# Reading a nanobody interface on AnvM

Let's begin with a histidine. It sits on a loop of our target, the anaerobic and virulence modulator AnvM from Pseudomonas aeruginosa, just beyond a strand that carries leucines. Our nanobody's CDR3 touches this histidine and then runs along the strand.

Here is the target: MMFERSPDDPLPLVYACSGCSNVAQLANDLALRLDRARLAEMSCIAGVGGDVPLLVRRARSGRPILALDGCPLHCVKGCLARHEVVPTLHLTLSEHGLKKRYGEDCEAQDAERLFVELERLLTPGGKRRCE

And here is the starting nanobody: QVQLVESGGALVQPGGSLRLSCAASGFTGGIIVSRWYRQAPGKEREWVAAIKSGDGSTTYEDSVKGRFTISRDDARNTVYLQMNSLKPEDTAVYYCAANTLEPGPKPGIERTRTHWGQGTQVTVSS

Co-folded model of the target and the binder:
């Protein structure tokens, strides 16, 4: 099961794209909310794409990774792939019920719906997990 | 349900060599990347090397480049780590890991799973 963890395990990492479209900005906003809620630790995708050693080492740590791309260009996935890092879960927002647009934001209700969905995906299922 | 078993860990003198093996069983056809990690006492687990199942491309952590070689034998479903010019700082439990691609639950979602072995001890001691 993806994102199965005990309370003592480090949080999953989250990476989000940084483009100017509504879906790219929502990806970033979702990553920030997850970090602030302590459901994931947001790390810098620009550093991974720029081959910054400390940030690449973190991406390669073996921690579970949530990768949030706004659109099928998959910039986040591509940055991780440069270093043979495979995300545990990869979400493309424009293929998940949203339409990519420029010059506007995503609707607040869509942002909230997606945050709740991601929260559920990051929370271990069931009452007790043996691992 | 991939299962991974490491072997080959031993006590060796500095400058020596070892070859670690990681035998995979179960549904191994879904493995997309295999990796080696290591964990020294009191330290966090660190990545060492990776090999892609598709094109066989490899990557290495800087401190082991030129000394360690990851390879695979598809017929035996086994990944190897050849470790040469061993140093005391290479002392660690070495773990094999494999990533498998799994069907995503909804459109726009891709999922992978990481499978871990139990580890094999490597000790480099003068």
């Amino acid at each position: 099961m993806m994102f199965e963890r005990s309370p003592d395990d480090p949080l999953p990492l989250v990476y989000a794209c940084s483009g100017c479209s509504n879906v790219a900005q929502l990806a970033n906003d979702l990553a920030l909310r997850l970090d602030r809620a302590r459901l994931a630790e947001m790390s810098c995708i620009a550093g991974v794409g720029g081959d910054v050693p400390l940030l690449v080492r973190r991406a390669r740590s073996g921690r579970p990774i949530l990768a949030l791309d706004g659109c099928p260009l998959h910039c986040v996935k591509g940055c991780l792939a440069r270093h043979e890092v495979v995300p545990t879960l990869h979400l493309t927002l424009s293929e998940h019920g949203l339409k990519k647009r420029y010059g506007e934001d995503c609707e607040a209700q869509d942002a909230e719906r997606l945050f709740v969905e991601l929260e559920r995906l990051l929370t271990p299922g069931g009452k007790r997990r043996c691992e | 349900q991939v299962q991974l078993v490491e072997s080959g860990g031993a006590l060796v003198q500095p400058g020596g060599s070892l070859r670690l093996s990681c035998a995979a069983s179960g549904f191994t056809g879904g493995i997309i990347v295999s990796r080696w990690y290591r964990q020294a006492p009191g330290k966090e687990r660190e990545w060492v090397a990776a090999i892609k199942s598709g094109d066989g491309s490899t990557t290495y952590e800087d401190s082991v480049k030129g000394r360690f070689t990851i390879s695979r034998d598809d017929a035996r479903n086994t990944v190897y780590l050849q470790m040469n010019s061993l140093k005391p700082e290479d002392t660690a439990v070495y773990y094999c890991a494999a990533n498998t691609l799994e069907p995503g639950p909804k459109p726009g979602i891709e999922r992978t799973r990481t499978h871990w072995g139990q580890g094999t001890q490597v000790t480099v001691s003068s």

Every structure and outcome here is a computational prediction, untested by experiment. Numbering is sequential along each chain and follows no antibody scheme.

That histidine is the target's H96. Binder residues G108, E110 and T112 form backbone hydrogen bonds with target T92, H90 and T88, much as neighbouring strands do in a sheet. Elsewhere, CDR2 meets target E84, and the framework rests against target R60 to G62. Each trial alters the best design so far, which we call the reference, and is compared with it.

## CDR3 along the target strand

Our first trial is T112S, in the binder's CDR3, and predicted binding is much stronger. Threonine lies against target V86 and hydrogen bonds to the backbone of P87. Serine keeps the backbone pairing with target T88 and moves its other contacts onto that residue. Farther off, the binder gains contacts around target E84 and loses some framework packing.

Removing a methyl group may let the chains settle together more comfortably, though the changes are too scattered to be sure. We carry S112 forward.

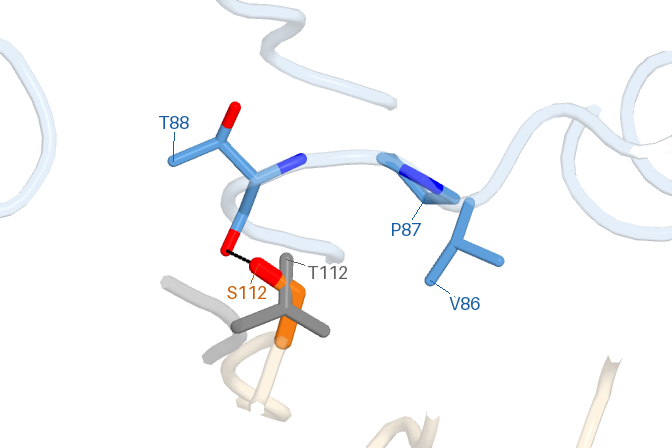
T112S beside target V86, P87 and T88, with the old side chain in gray, the new one in orange and target residues in blue. Dashes in these pictures mark polar contacts in a single prediction; some don't hold up in repeat predictions, and the text doesn't count them.

Next comes K106I, earlier in CDR3, which makes predicted binding much weaker. The reference lysine rests on target H96 and forms a salt bridge with target E117. With isoleucine, the nanobody has no reliable placement, so we have no new contacts to read. A short, branched hydrocarbon cannot pair with a carboxylate, which plausibly explains the loss. We keep the lysine.

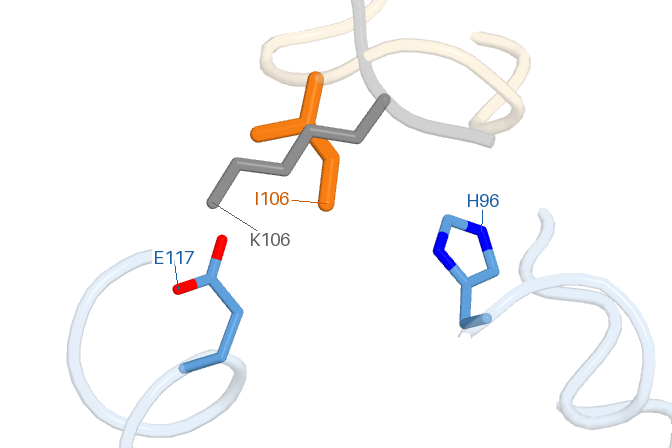
K106I, shown with target H96 and E117.

Now we combine K52Y in CDR2 with K106Y in CDR3, and predicted binding is far weaker. In the reference, binder K52 touches target E84 and hydrogen bonds to the backbone of R82, while K106 pairs with target E117. The tyrosines remove positive charge from both patches, and the complex cannot be modelled with confidence. The previous trial makes position 106 a suspect, but we cannot divide the blame. Neither substitution stays.

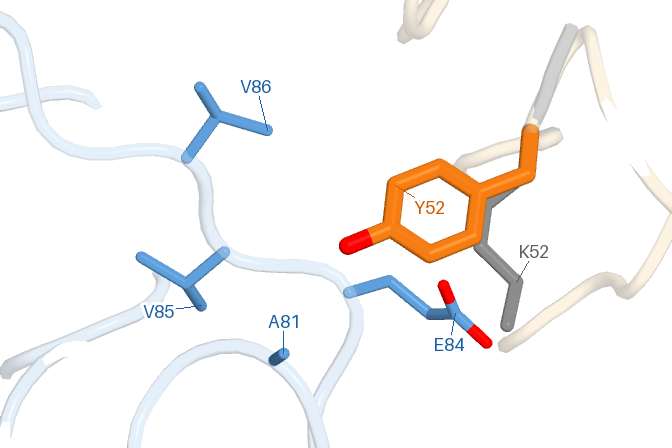
K52Y near target A81, E84, V85 and V86, with the old binder laid onto the new pose.

With E110L, in the middle of the paired stretch of CDR3, we get much weaker predicted binding. The glutamate makes a salt bridge with target K77 and a hydrogen bond to target H90, in addition to its backbone pairing. The leucine variant finds no dependable binding arrangement. Perhaps a bulky, wholly nonpolar side chain suits this polar spot poorly. The reference keeps E110.

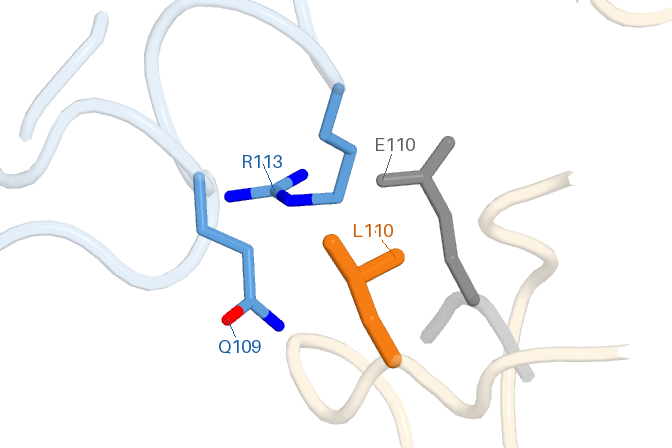
E110L with target Q109 and R113, the old binder superimposed on the new pose.

## Around the target's E84, V86 and H96

The next trial pairs K52D in CDR2 with I109D in CDR3; predicted binding is weaker. Binder D52 puts a negative charge close to target E84, where lysine offers a positive one. At binder position 109, isoleucine lies against target L89, L91 and H96. Aspartate loses L89, although it hydrogen bonds to H96 and the backbone of T92, and the whole binder shifts.

Charge repulsion and the cost of placing a carboxylate among leucines are both reasonable explanations, and this pair cannot separate them. Both substitutions are dropped.

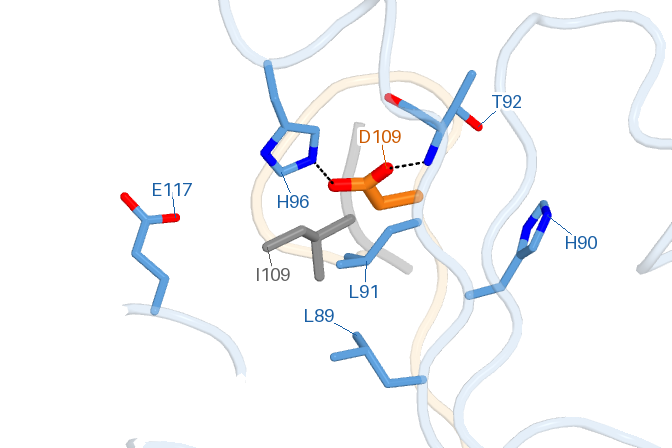
I109D among target L89, H90, L91, T92, H96 and E117.

Back in CDR3, K106R gives weaker predicted binding. Like lysine, arginine touches target H96 and forms the salt bridge with E117, so the contacts don't explain the difference. The loss is milder than with isoleucine, suggesting that charge helps while the shape of the charged group also matters. Lysine remains.

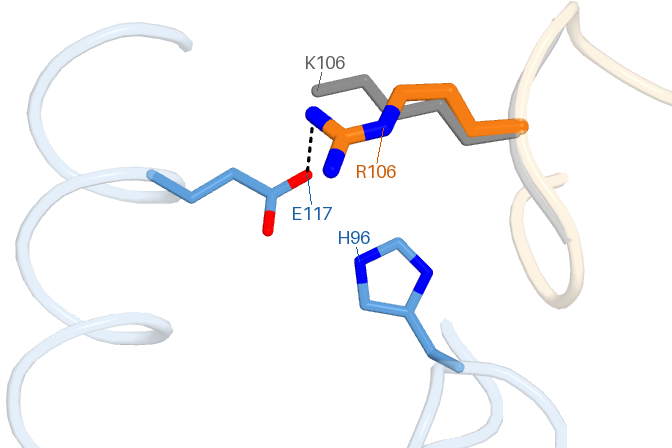
K106R next to target H96 and E117.

Near the start of CDR3 we have N99Q, and predicted binding is stronger. Asparagine only grazes target V86. Glutamine, longer by a methylene, settles against that valine and hydrogen bonds to its backbone, so extra reach is the likely benefit. Binder K52 also regains a salt bridge with target E84, and framework packing on target R60 and G62 returns, while some other contacts around E84 go. Q99 joins the reference.

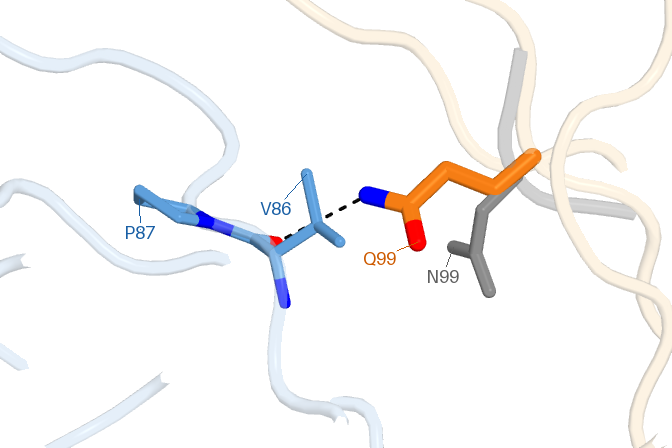
N99Q beside target V86 and P87, with the old binder overlaid on the new pose.

In CDR2, the substitution S57R leaves predicted binding weaker. Serine has no lasting contact with the target, whereas arginine reaches target E84 and lies against it. Meanwhile, binder K52 loses its salt bridge to that glutamate, and binder W116 leaves target G62. The added positive side chain may be disturbing a pairing that already works. We stay with serine.

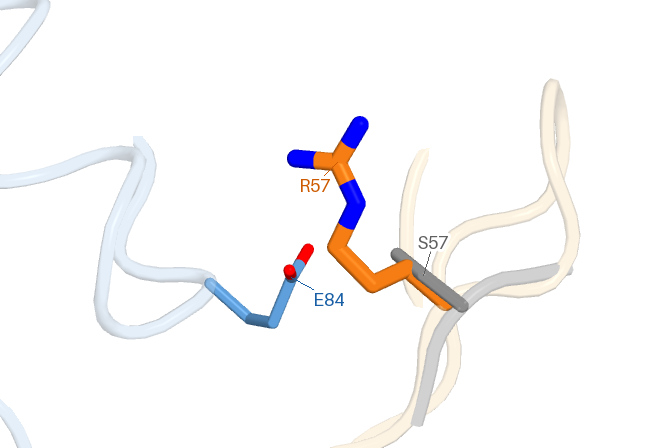
S57R and target E84, with the old binder placed onto the new pose.

## Where the target's strand meets its helices

Our next trial makes P107T and I109Y together in CDR3, and predicted binding becomes stronger. Binder position 107 keeps its backbone hydrogen bond to target H96. At 109, the reference isoleucine touches target L89 and H96. Tyrosine keeps these, extends to L91 and to E117 and L121 on the helix, and hydrogen bonds to E117.

A broad ring with a polar tip seems well suited to leucines bordered by an acid. The contacts point toward the tyrosine, but this trial alone cannot assign the credit. Both substitutions go forward.

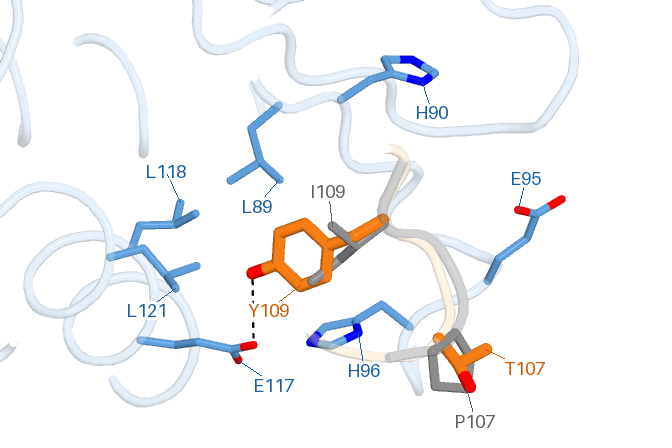
I109Y and P107T with target L89, H90, E95, H96, E117, L118 and L121.

After E110T in CDR3, predicted binding is about the same. Threonine preserves the backbone pairing with target H90 but gives up the additional hydrogen bond and the salt bridge with target K77. So, in this reference at least, the salt bridge looks dispensable, and lost charge alone is a doubtful explanation for the leucine result. Threonine may be tolerated because it is small, polar and comfortable in strands. E110 stays.

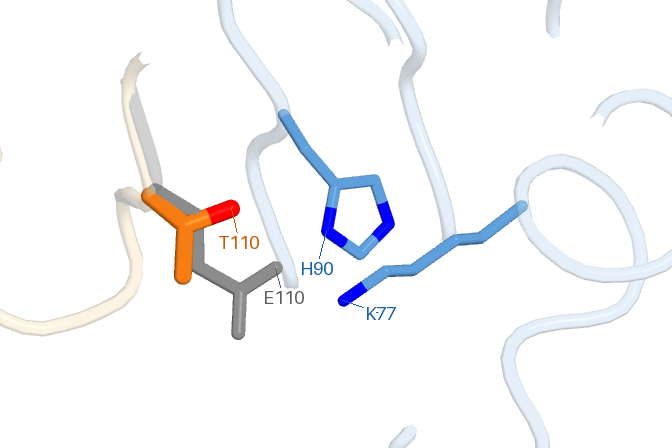
E110T alongside target K77 and H90.

Taking P105R and Y109R together, both in CDR3, we see weaker predicted binding. Binder P105 nestles against target M2, L89 and L121, and arginine exchanges those for contacts with target E131. Binder R109 forms a salt bridge with target E117 but loses L89 and L121, while binder K106 loses its hold on target E117 and H96.

The new polar contacts apparently fail to repay the lost packing and the displaced lysine, though we cannot single out either substitution. The reference is unchanged.

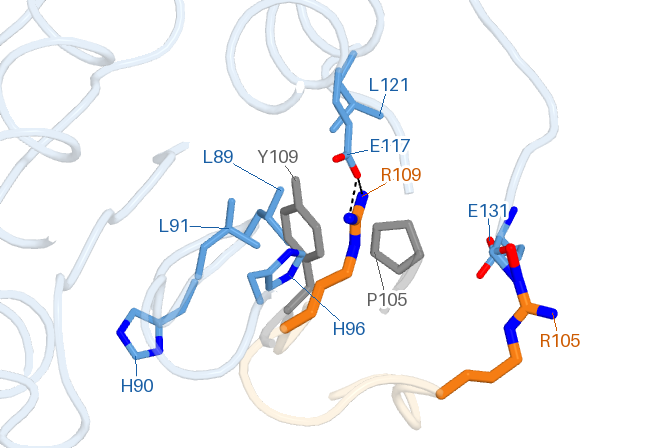
Y109R and P105R with target residues including L89, H96, E117, L121 and E131.

## The flanks at the target's V86 and N-terminus

Over in CDR1, I32V leaves predicted binding essentially unchanged. Isoleucine touches target V86, and the shorter valine makes no consistent contact. That touch seems to contribute little, or small rearrangements elsewhere make up for it, such as a new hydrogen bond from binder T59 to target E84. We retain I32.

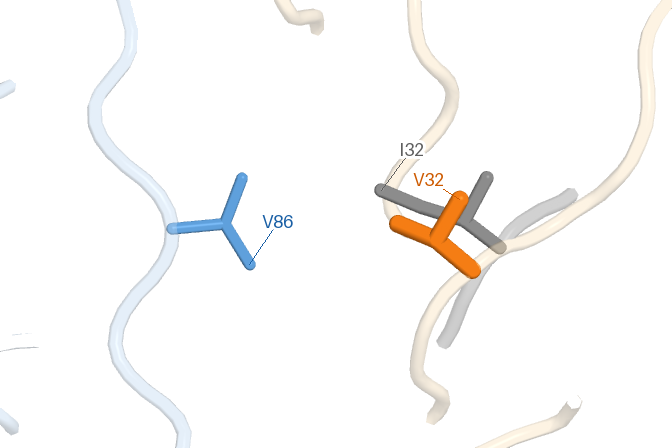
I32V beside target V86.

For R111L in CDR3, predicted binding holds roughly level. Leucine lies against target M2 and L89 just as arginine does, which suggests that arginine serves here mainly through its hydrocarbon stem. Nearby, binder R113 gains contacts with target M1 and M2, while hydrogen bonds to target H90 and P87 are lost. The reference keeps R111.

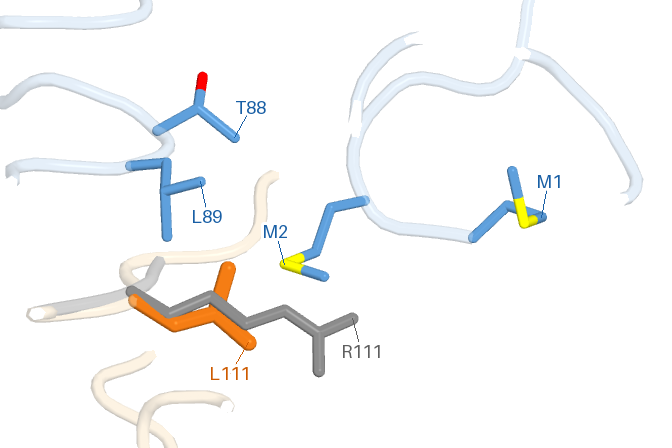
R111L with target M1, M2, T88 and L89.

## The target's H96 loop and neighbouring leucines

T107R, also in CDR3, makes little difference to predicted binding. Both residues hydrogen bond to target H96 through their own backbone, so the side chain probably has little to do. Binder E110 loses a hydrogen bond to target H90 at no evident cost. T107 remains in place.

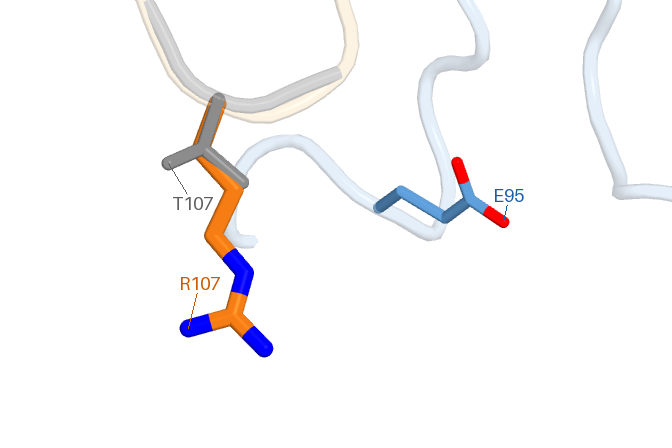
T107R near target E95.

Now take T107P with Y109F: predicted binding is about equal to that of the reference. Proline keeps the backbone bond to target H96. Phenylalanine still covers target L89, L91, H96 and L121, but it has no hydroxyl and loses contact with E117.

Notice that restoring the proline leaves this design differing from the previous reference only by phenylalanine in place of isoleucine at 109. We can infer that the aromatic ring accounts for most of the earlier gain, with little need for the hydroxyl or the threonine. The reference retains T107 and Y109.

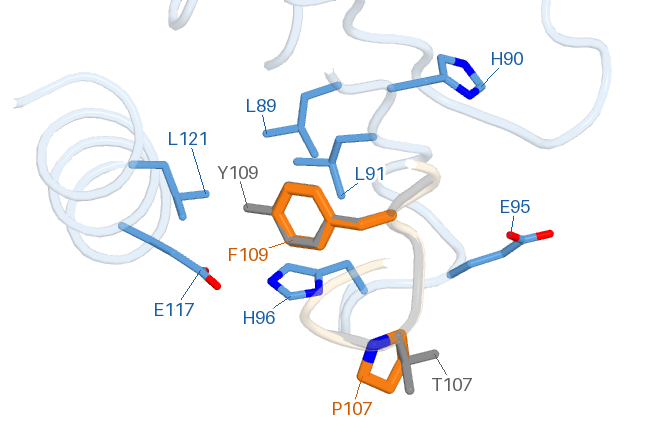
Y109F and T107P with target residues including L89, L91, H96, E117 and L121.

With Y109W at that same binder position, predicted binding is weaker. Tryptophan keeps the leucine contacts and a hydrogen bond to target E117, and it reaches target L118, but it no longer lies against H96 or E117. Binder P105 and K106 lose packing on target L89 and E117, respectively, and binder R111 comes close to the like-charged target R129. The larger ring may be unsettling the surrounding loop. We keep tyrosine.

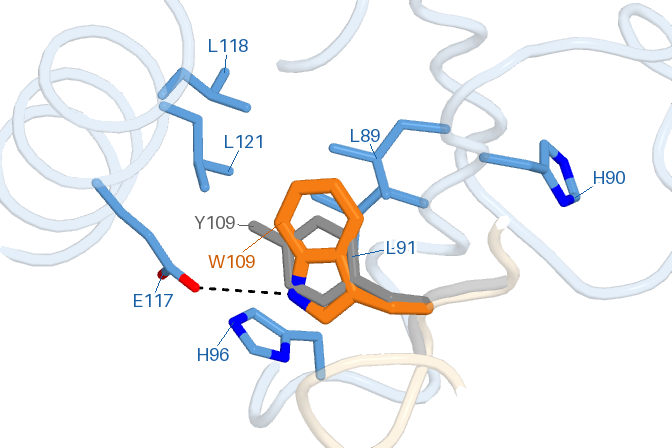
Y109W among target L89, H90, L91, H96, E117, L118 and L121.

## The whole interface

The best design overall carries T112S, N99Q, P107T and I109Y. Its predicted binding is much stronger than that of the starting nanobody, and its interface is modelled with confidence.

Here is its sequence: QVQLVESGGALVQPGGSLRLSCAASGFTGGIIVSRWYRQAPGKEREWVAAIKSGDGSTTYEDSVKGRFTISRDDARNTVYLQMNSLKPEDTAVYYCAAQTLEPGPKTGYERSRTHWGQGTQVTVSS

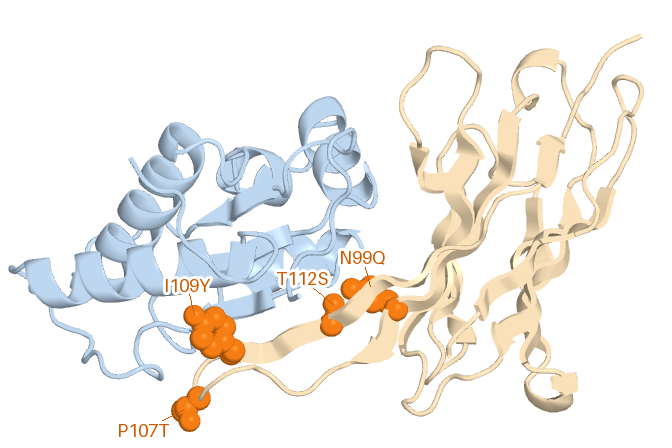
The final complex, with the target in pale blue, the binder in pale orange and side chains that differ from the start as orange spheres.

So what does AnvM want from a binder? The predictions favor a CDR3 that pairs its backbone with target T88, H90 and T92, with a small serine at binder position 112 and a glutamine at 99 long enough to reach target V86. At binder 109 they favor tyrosine or phenylalanine, spanning the target's leucines and H96. They prefer lysine at binder 106, facing target E117, and are consistent with keeping lysine at 52, facing target E84, and proline at 105 against the nonpolar patch.

There is more freedom elsewhere in the binder. Position 110 accepts glutamate or threonine, 111 arginine or leucine, 32 isoleucine or valine, and 107 proline, threonine or arginine.

The predictions argue against replacing binder K106, even with arginine, and against leucine at 110, tryptophan at 109 or arginine at 57. Charged residues at 109 and an acid at 52 also look unfavorable, although they appear only in paired substitutions. On this surface, judge each new contact together with the contacts it displaces.